Interviewer: The target is an acyl carrier protein from the Brucella/Ochrobactrum group: MDSLVIAKKILAESLFVPVEKISDDASINDVKELDSLSFEALLLEVEEITNREIDPIKIMQIKKVRDLADLIETLT

The starting design is an 80-residue minibinder: SNPEEVYEFVLDVLRNRGDTIAAYELLSEIQEEEDPEEAVELAEAFEAALEEAEEEVEDPVILRAIRRLLRLVRRFLRSQ

A model of the two together, with the target as the first chain:
């Protein structure tokens, strides 16, 4: 599965946003401002899909949907 | 920062504010501390606050974050 498709699915589930509203070039904060609840949900979803323990600092540094996709690709 | 300030900050953000992001940011700063003796002192205070928060926090989302932070800070301490 394409990492960008996976990243959009994770964001849709974590932020409760329809996947079709997430642009390939979006900034994650343009989709929804992350608070601790949505951040923990995002982190959990990434860990489940990659089957890896993820450094939360790396997730905090991600700004764009494509950056999340790149991270997922390196972990899978 | 000093150990007492780290301890009180971590307790406040986790127990009172539910601000897991602030806790992750502080741990990152501790891990980047160039003086290894200072880093250990701050990390030990960080760990102590997490252990206290774990006993008091009931929110499962925050509690999961506390447990992750405990794994991370303990791993850091072992590496020193």
């Amino acid at each position: 599965m394409d990492s960008l498709v996976i990243a959009k699915k994770i964001l849709a589930e974590s932020l409760f946003v329809p996947v079709e509203k997430i642009s390939d070039d979006a900034s994650i904060n343009d989709v929804k401002e992350l608070d601790s609840l949505s951040f923990e949900a995002l982190l959990l979803e990434v860990e489940e899909i990659t089957n890896r323990e993820i450094d939360p600092i790396k997730i905090m540094q991600i700004k764009k949907v494509r950056d999340l996709a790149d991270l997922i690709e390196t972990l899978t | 920062s000093n150990p007492e300030e780290v301890y009180e900050f971590v307790l406040d953000v986790l127990r009172n504010r539910g601000d897991t992001i602030a806790a992750y940011e502080l741990l990152s700063e501790i891990q980047e501390e160039e003086d290894p003796e200072e880093a250990v002192e701050l990390a030990e205070a960080f760990e102590a606050a997490l252990e206290e928060a774990e006993e008091e926090v009931e929110d499962p989302v925050i509690l999961r974050a506390i447990r992750r932070l405990l794994r991370l800070v303990r791993r850091f301490l072992r590496s020193q």

Where do they meet?

Designer: At a target patch where hydrophobic Leu37, Phe39, Leu43, Pro56, Ile57 and Met60 lie among Ser36 and the acidic Glu40, Glu47, Glu53 and Asp55. The binder covers it with helices 2 and 4. All structures and binding outcomes here are computed, not measured.

Interviewer: Is Asp19Leu a binder swap I'd regret ordering?

Designer: Probably; predicted binding gets far worse. Either residue in this loop only grazes the target's Ser36, but the binder's Thr20 loses its packing against the target's Glu40. Perhaps aspartate helps shape the entry to helix 2.

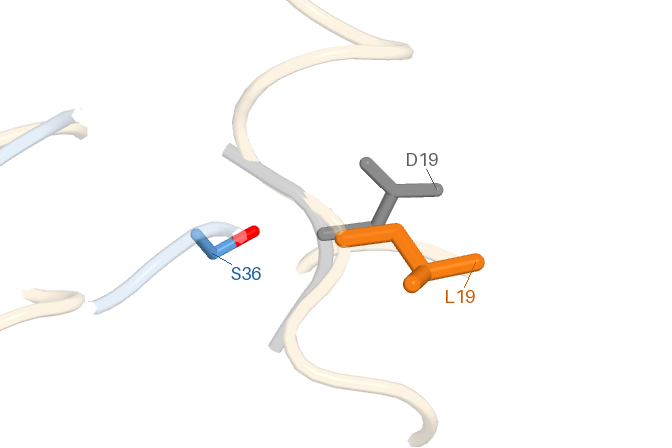
Asp19Leu near the target's Ser36, with the old side chain gray, the new one orange and target residues blue. Dashes in these pictures mark polar contacts in a single prediction; a bond that most other predictions lack is treated as absent in the text.

Interviewer: I need a binder at least as good as the baseline, our best so far. Does Val61Thr clear that bar?

Designer: Yes, it roughly matches it in the prediction. Valine, on helix 4, rests against the target's Leu37 and Glu40. Threonine, similar in shape but more polar, keeps only Glu40, suggesting the Leu37 contact is dispensable. Valine stays.

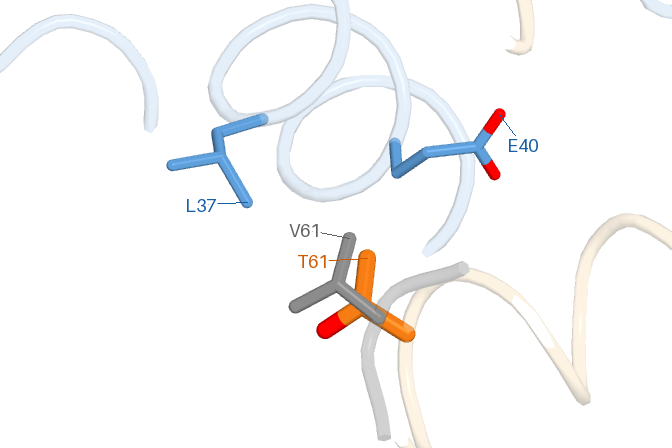
Val61Thr with the target's Leu37 and Glu40.

Interviewer: Is the Leu72Met variant a stronger binder than the baseline?

Designer: Yes, it is predicted to be stronger, and becomes the baseline. Both residues reach from helix 4 to the target's Pro56, so no new partner explains the gain. Flexible methionine may fit the proline ring more closely.

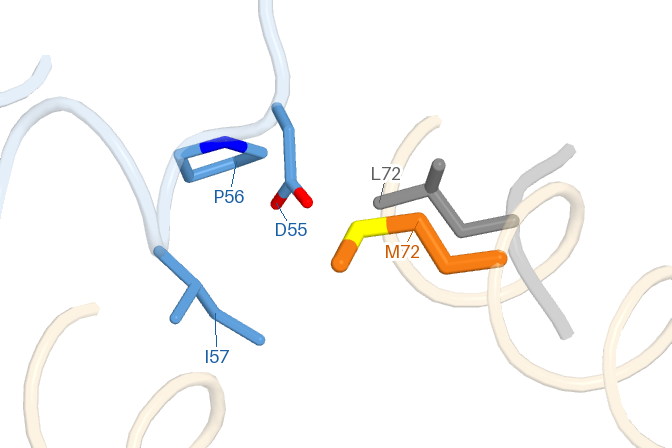
Leu72Met with the target's Asp55, Pro56 and Ile57.

Interviewer: Are Ala65Lys and Arg68Lys together a gain in affinity?

Designer: No, predicted affinity falls sharply, and the binder has no reliable placement. On helix 4, Ala65 brushes the target's Glu40, while Arg68 lies against its Leu43 and Pro56 and forms a salt bridge with Glu47. Lysine might miss arginine's reach at 68 or crowd position 65; the pair can't tell us which.

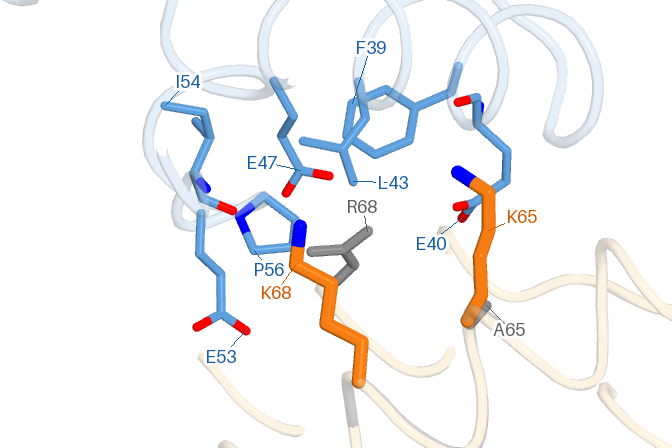
Ala65Lys and Arg68Lys laid onto the baseline's pose, near the target's Glu40, Leu43, Glu47 and Pro56.

Interviewer: Would I regret ordering Arg67Asp?

Designer: Not really; predicted binding is about the same. Neither residue holds a lasting target contact from this spot on helix 4, which probably explains why reversing the charge is tolerated. The binder's Arg68 gains a salt bridge with the target's Glu40, to no evident benefit. Arg67 stays.

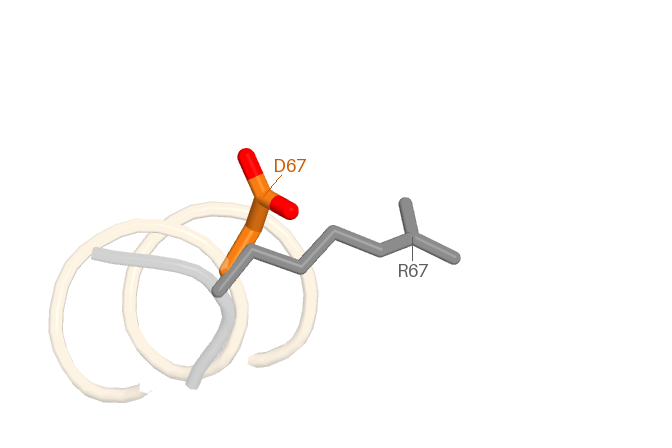
Arg67Asp, with no target residue close enough to draw.

Interviewer: Does Tyr24Arg at least match the baseline?

Designer: No, it is predicted to fall far short, with no dependable pose. From helix 2, tyrosine nestles against the target's Phe39, Glu40, Pro56 and Met60, and hydrogen-bonds to Glu40. Arginine could complement the acid, but presumably can't replace an aromatic ring among those hydrophobic neighbours.

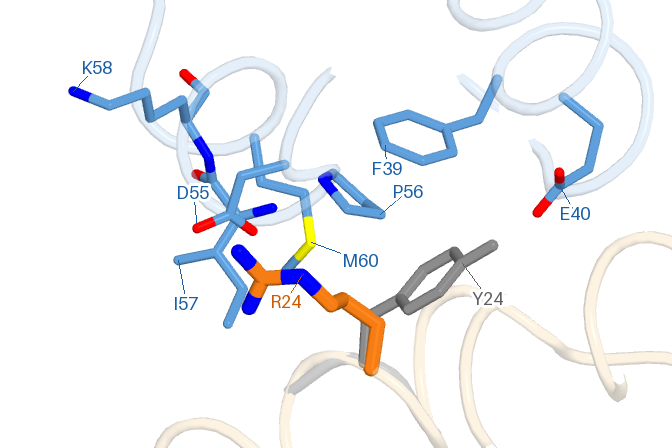
Tyr24Arg laid onto the baseline's pose, near the target's Phe39, Glu40, Pro56 and Met60.

Interviewer: Does Arg68Leu with Arg75Ile make a stronger binder?

Designer: No, a far weaker one in the prediction, and its position on the target is uncertain. Leucine can't reproduce Arg68's salt bridge with the target's Glu47. Arg75, further along helix 4, only skims the target's Glu53 in this baseline. I suspect position 68, though both swaps remove positive charge facing an acidic surface.

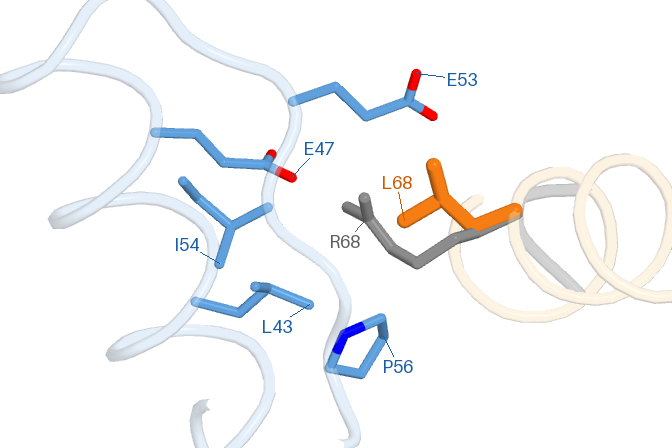
Arg68Leu laid onto the baseline's pose, near the target's Leu43, Glu47, Glu53 and Pro56.

Interviewer: Is Gln31Val a gain-of-affinity swap?

Designer: No, computed affinity is essentially unchanged. Glutamine, on helix 2, just reaches the target's Ile57, and the shorter valine makes no consistent contact, so there seems little to lose. The binder's Arg64 picks up packing against the target's Leu44, but the baseline stands.

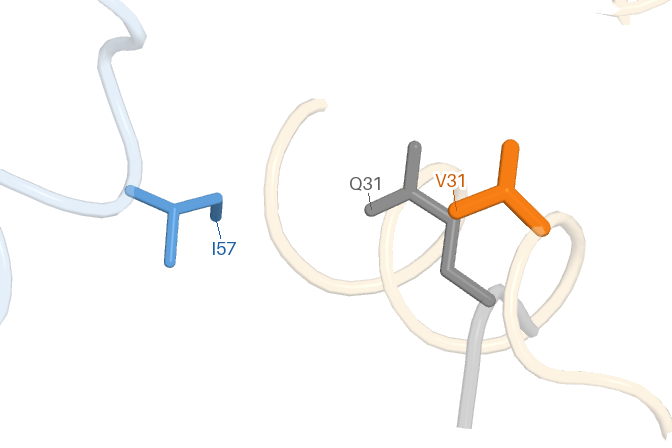
Gln31Val with the target's Ile57.

Interviewer: Would I regret ordering Ser28Thr with Ala65Leu?

Designer: Probably; predicted binding is far worse, and no convincing complex emerges. Ser28, on helix 2, sits against the target's Ile57, and Ala65 is close to its Glu40. Both swaps add bulk, so either might crowd the interface.

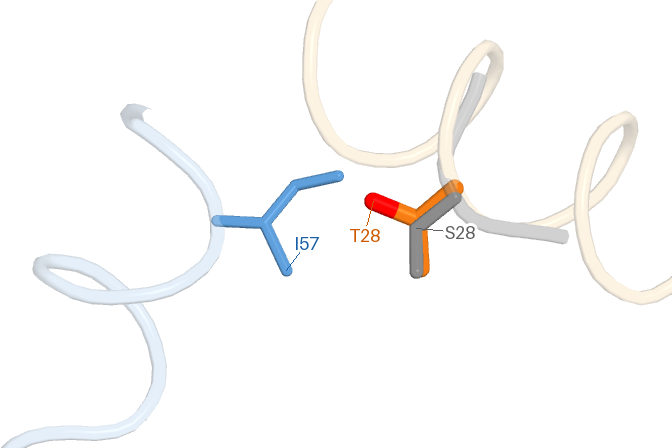
Ser28Thr with the target's Ile57.

Interviewer: Does Thr20Val with Ser28Asp clear the baseline's bar?

Designer: No, it is predicted to fall short. Thr20, early in helix 2, hydrogen-bonds through its side chain to the target's Ser36 and Glu40. Valine lies against both and keeps a backbone bond to Ser36, but has no hydroxyl. Asp28 retains the contact with the target's Ile57. Elsewhere, the binder's Ile21 leaves Ser36 and its Arg64 pairs with Glu40. The missing hydroxyl is a plausible cause, though it isn't isolated.

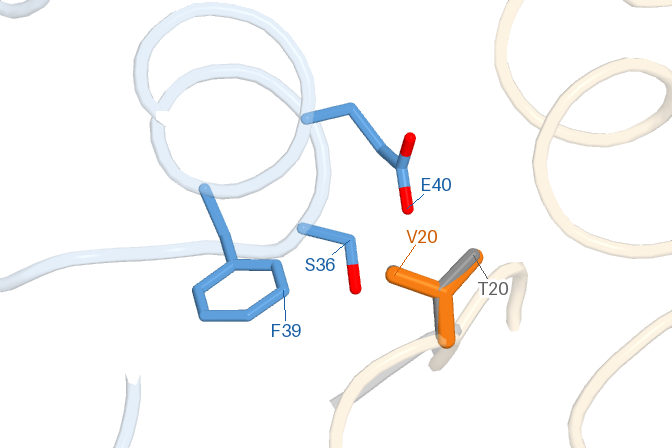
Thr20Val with the target's Ser36, Phe39 and Glu40.

Interviewer: Is Thr20Pro with Ser28Gly stronger than the baseline?

Designer: No, it is modelled as far weaker. Proline, lacking both hydroxyl and backbone NH, loses threonine's hydrogen bonds and merely leans on the target's Ser36, which the binder's Ile21 again leaves. Glycine hardly meets the target's Ile57 and may loosen helix 2. Either swap could be responsible, and a new salt bridge from the binder's Arg68 to the target's Glu40 doesn't compensate.

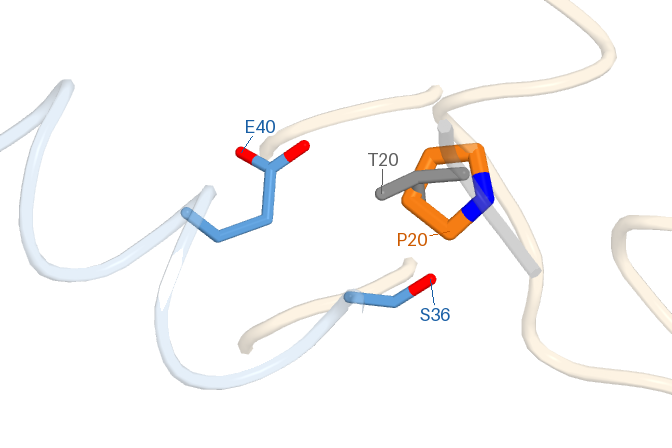
Thr20Pro with the target's Ser36 and Glu40.

Interviewer: Does Arg68Tyr raise affinity?

Designer: No, it greatly reduces predicted affinity. Tyrosine keeps the contacts with the target's Leu43 and Pro56, adds packing against Glu47 and Glu53, and hydrogen-bonds to Glu47. The binder's Arg64 even takes up a salt bridge with Glu47. Yet this swap alone is costly, so I infer that the site prefers arginine's combination of charge and shape to extra contact.

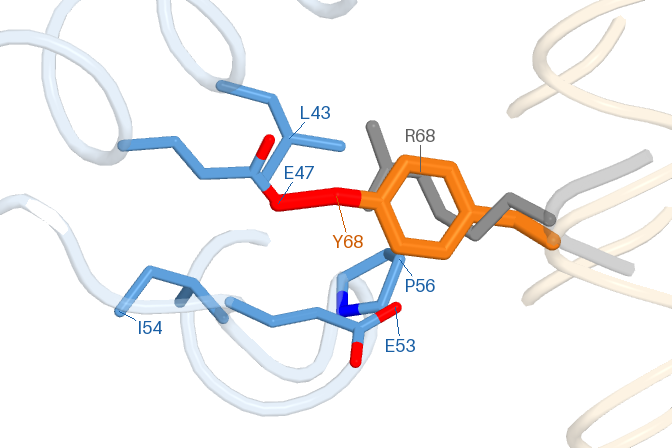
Arg68Tyr with the target's Leu43, Glu47, Glu53 and Pro56.

Interviewer: Is Gly18Ser with Thr20Lys an order I'd regret?

Designer: Probably; predicted binding is far worse, with no trustworthy docking arrangement. Gly18, in the loop, only grazes the target's Ser36 in this baseline. Long, charged lysine seems ill suited to Thr20's close hydrogen bonds with Ser36 and Glu40, although serine may share the blame.

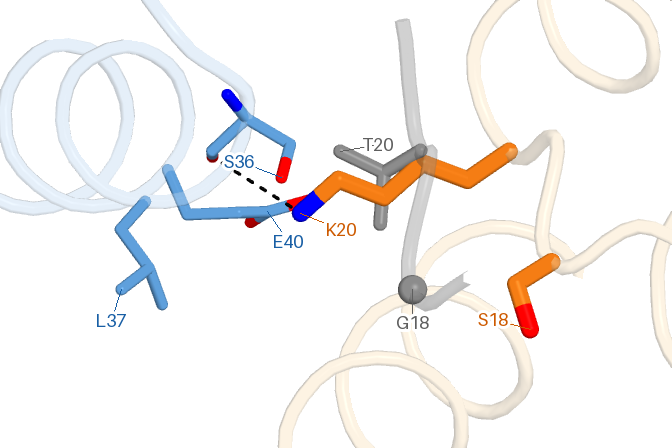
Gly18Ser and Thr20Lys with the target's Ser36, Leu37 and Glu40.

Interviewer: Is Ala65Gly with Arg75Tyr at least as good as the baseline?

Designer: No, it falls far below it in the prediction. Glycine, like alanine, brushes the target's Glu40, while tyrosine gives up arginine's light contact with the target's Glu53. Such small contact changes don't explain the drop. Glycine may destabilize helix 4, or the lost charge may matter.

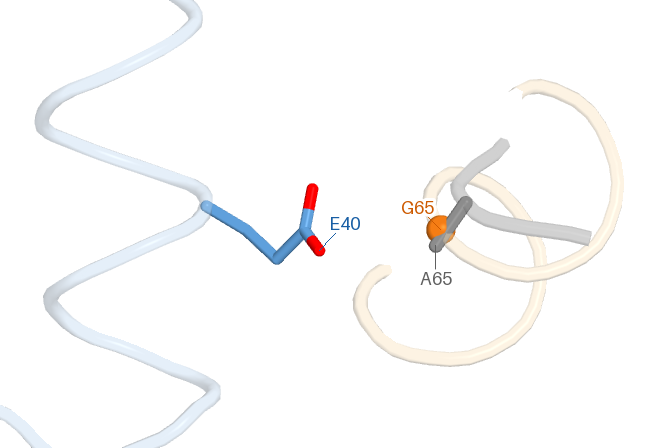
Ala65Gly with the target's Glu40.

Interviewer: Is the Glu58Asp variant a stronger binder?

Designer: No, it is predicted to be about equivalent. The swap shortens a binder loop side chain and preserves its charge, and neither version engages the target steadily. Glu58 stays.

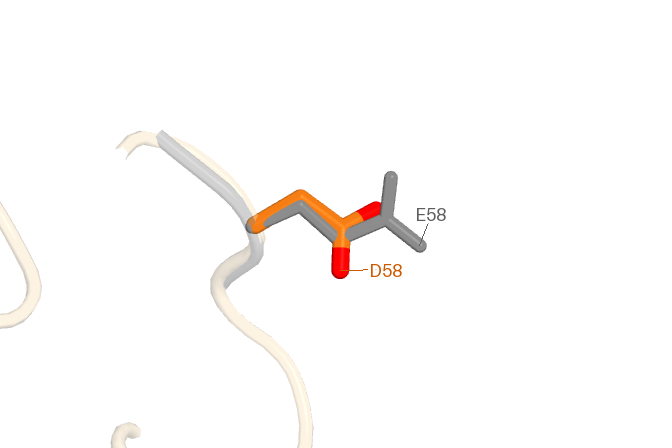
Glu58Asp, with no target residue close enough to draw.

Interviewer: Is Gly18His a gain-of-affinity swap?

Designer: No, predicted affinity hardly moves, so glycine stays. Histidine has the same marginal contact with the target's Ser36. The loop apparently has room for a side chain, which points to Thr20Lys as the likelier problem in the earlier pair.

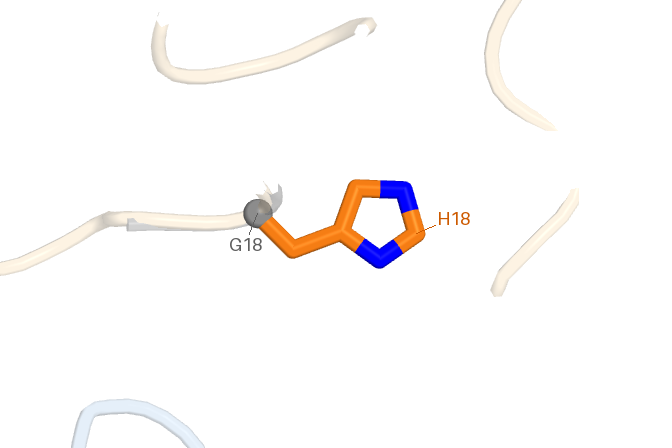
Gly18His, with no target residue close enough to draw.

Interviewer: Would I regret ordering Ser28Asp with Gln31Arg?

Designer: No, predicted binding improves, and both swaps enter the baseline. Asp28 stays against the target's Ile57, while Arg31 trades glutamine's faint Ile57 contact for a salt bridge with the target's Asp55. The binder's Ile21 also replaces its Glu25 against the target's Met60. The new charge pair is an attractive explanation, but neither swap appears alone.

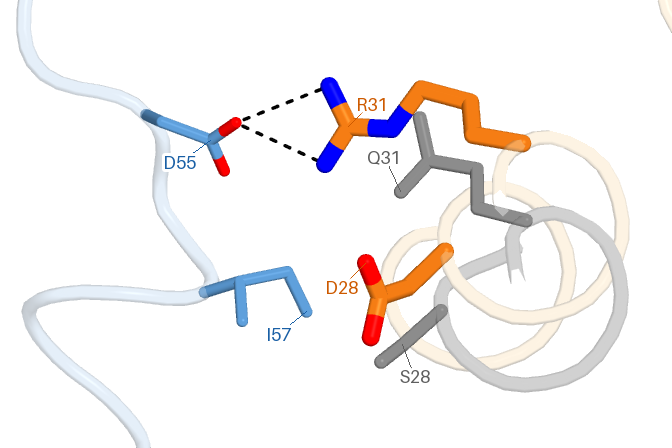
Ser28Asp and Gln31Arg with the target's Asp55 and Ile57.

Interviewer: Which design is best overall?

Designer: The one carrying Ser28Asp, Gln31Arg and Leu72Met, predicted to bind far better than the start, with a confidently modelled interface: SNPEEVYEFVLDVLRNRGDTIAAYELLDEIREEEDPEEAVELAEAFEAALEEAEEEVEDPVILRAIRRLLRMVRRFLRSQ

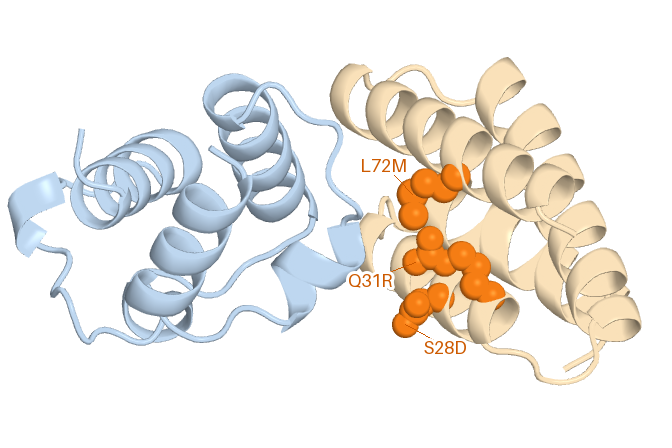
The final complex, with the target pale blue, the binder pale orange and side chains that differ from the start as orange spheres.

Interviewer: What does this target want from a binder?

Designer: The predictions favor a hydrophobic centre with polar anchors and positive edges. In the centre, aromatic Tyr24 and aliphatic Ile21 cover the target's Phe39 and Met60, and flexible Met72 joins Tyr24 against its Pro56. Small, hydroxyl-bearing Thr20 bonds to the target's Ser36 and Glu40. At the edges, arginines meet the target's acids: Arg68 pairs with Glu47, Arg71 and Arg75 with Glu53, and Arg31 with Asp55, arriving alongside Asp28 against Ile57.

They argue against leucine at binder position 19, arginine at 24 and tyrosine at 68. Replacing Thr20, Ala65 or Arg75 also looks risky, though that evidence comes only from paired swaps. Positions 18, 58, 61 and 67 tolerate the single swaps tried, without predicted gain.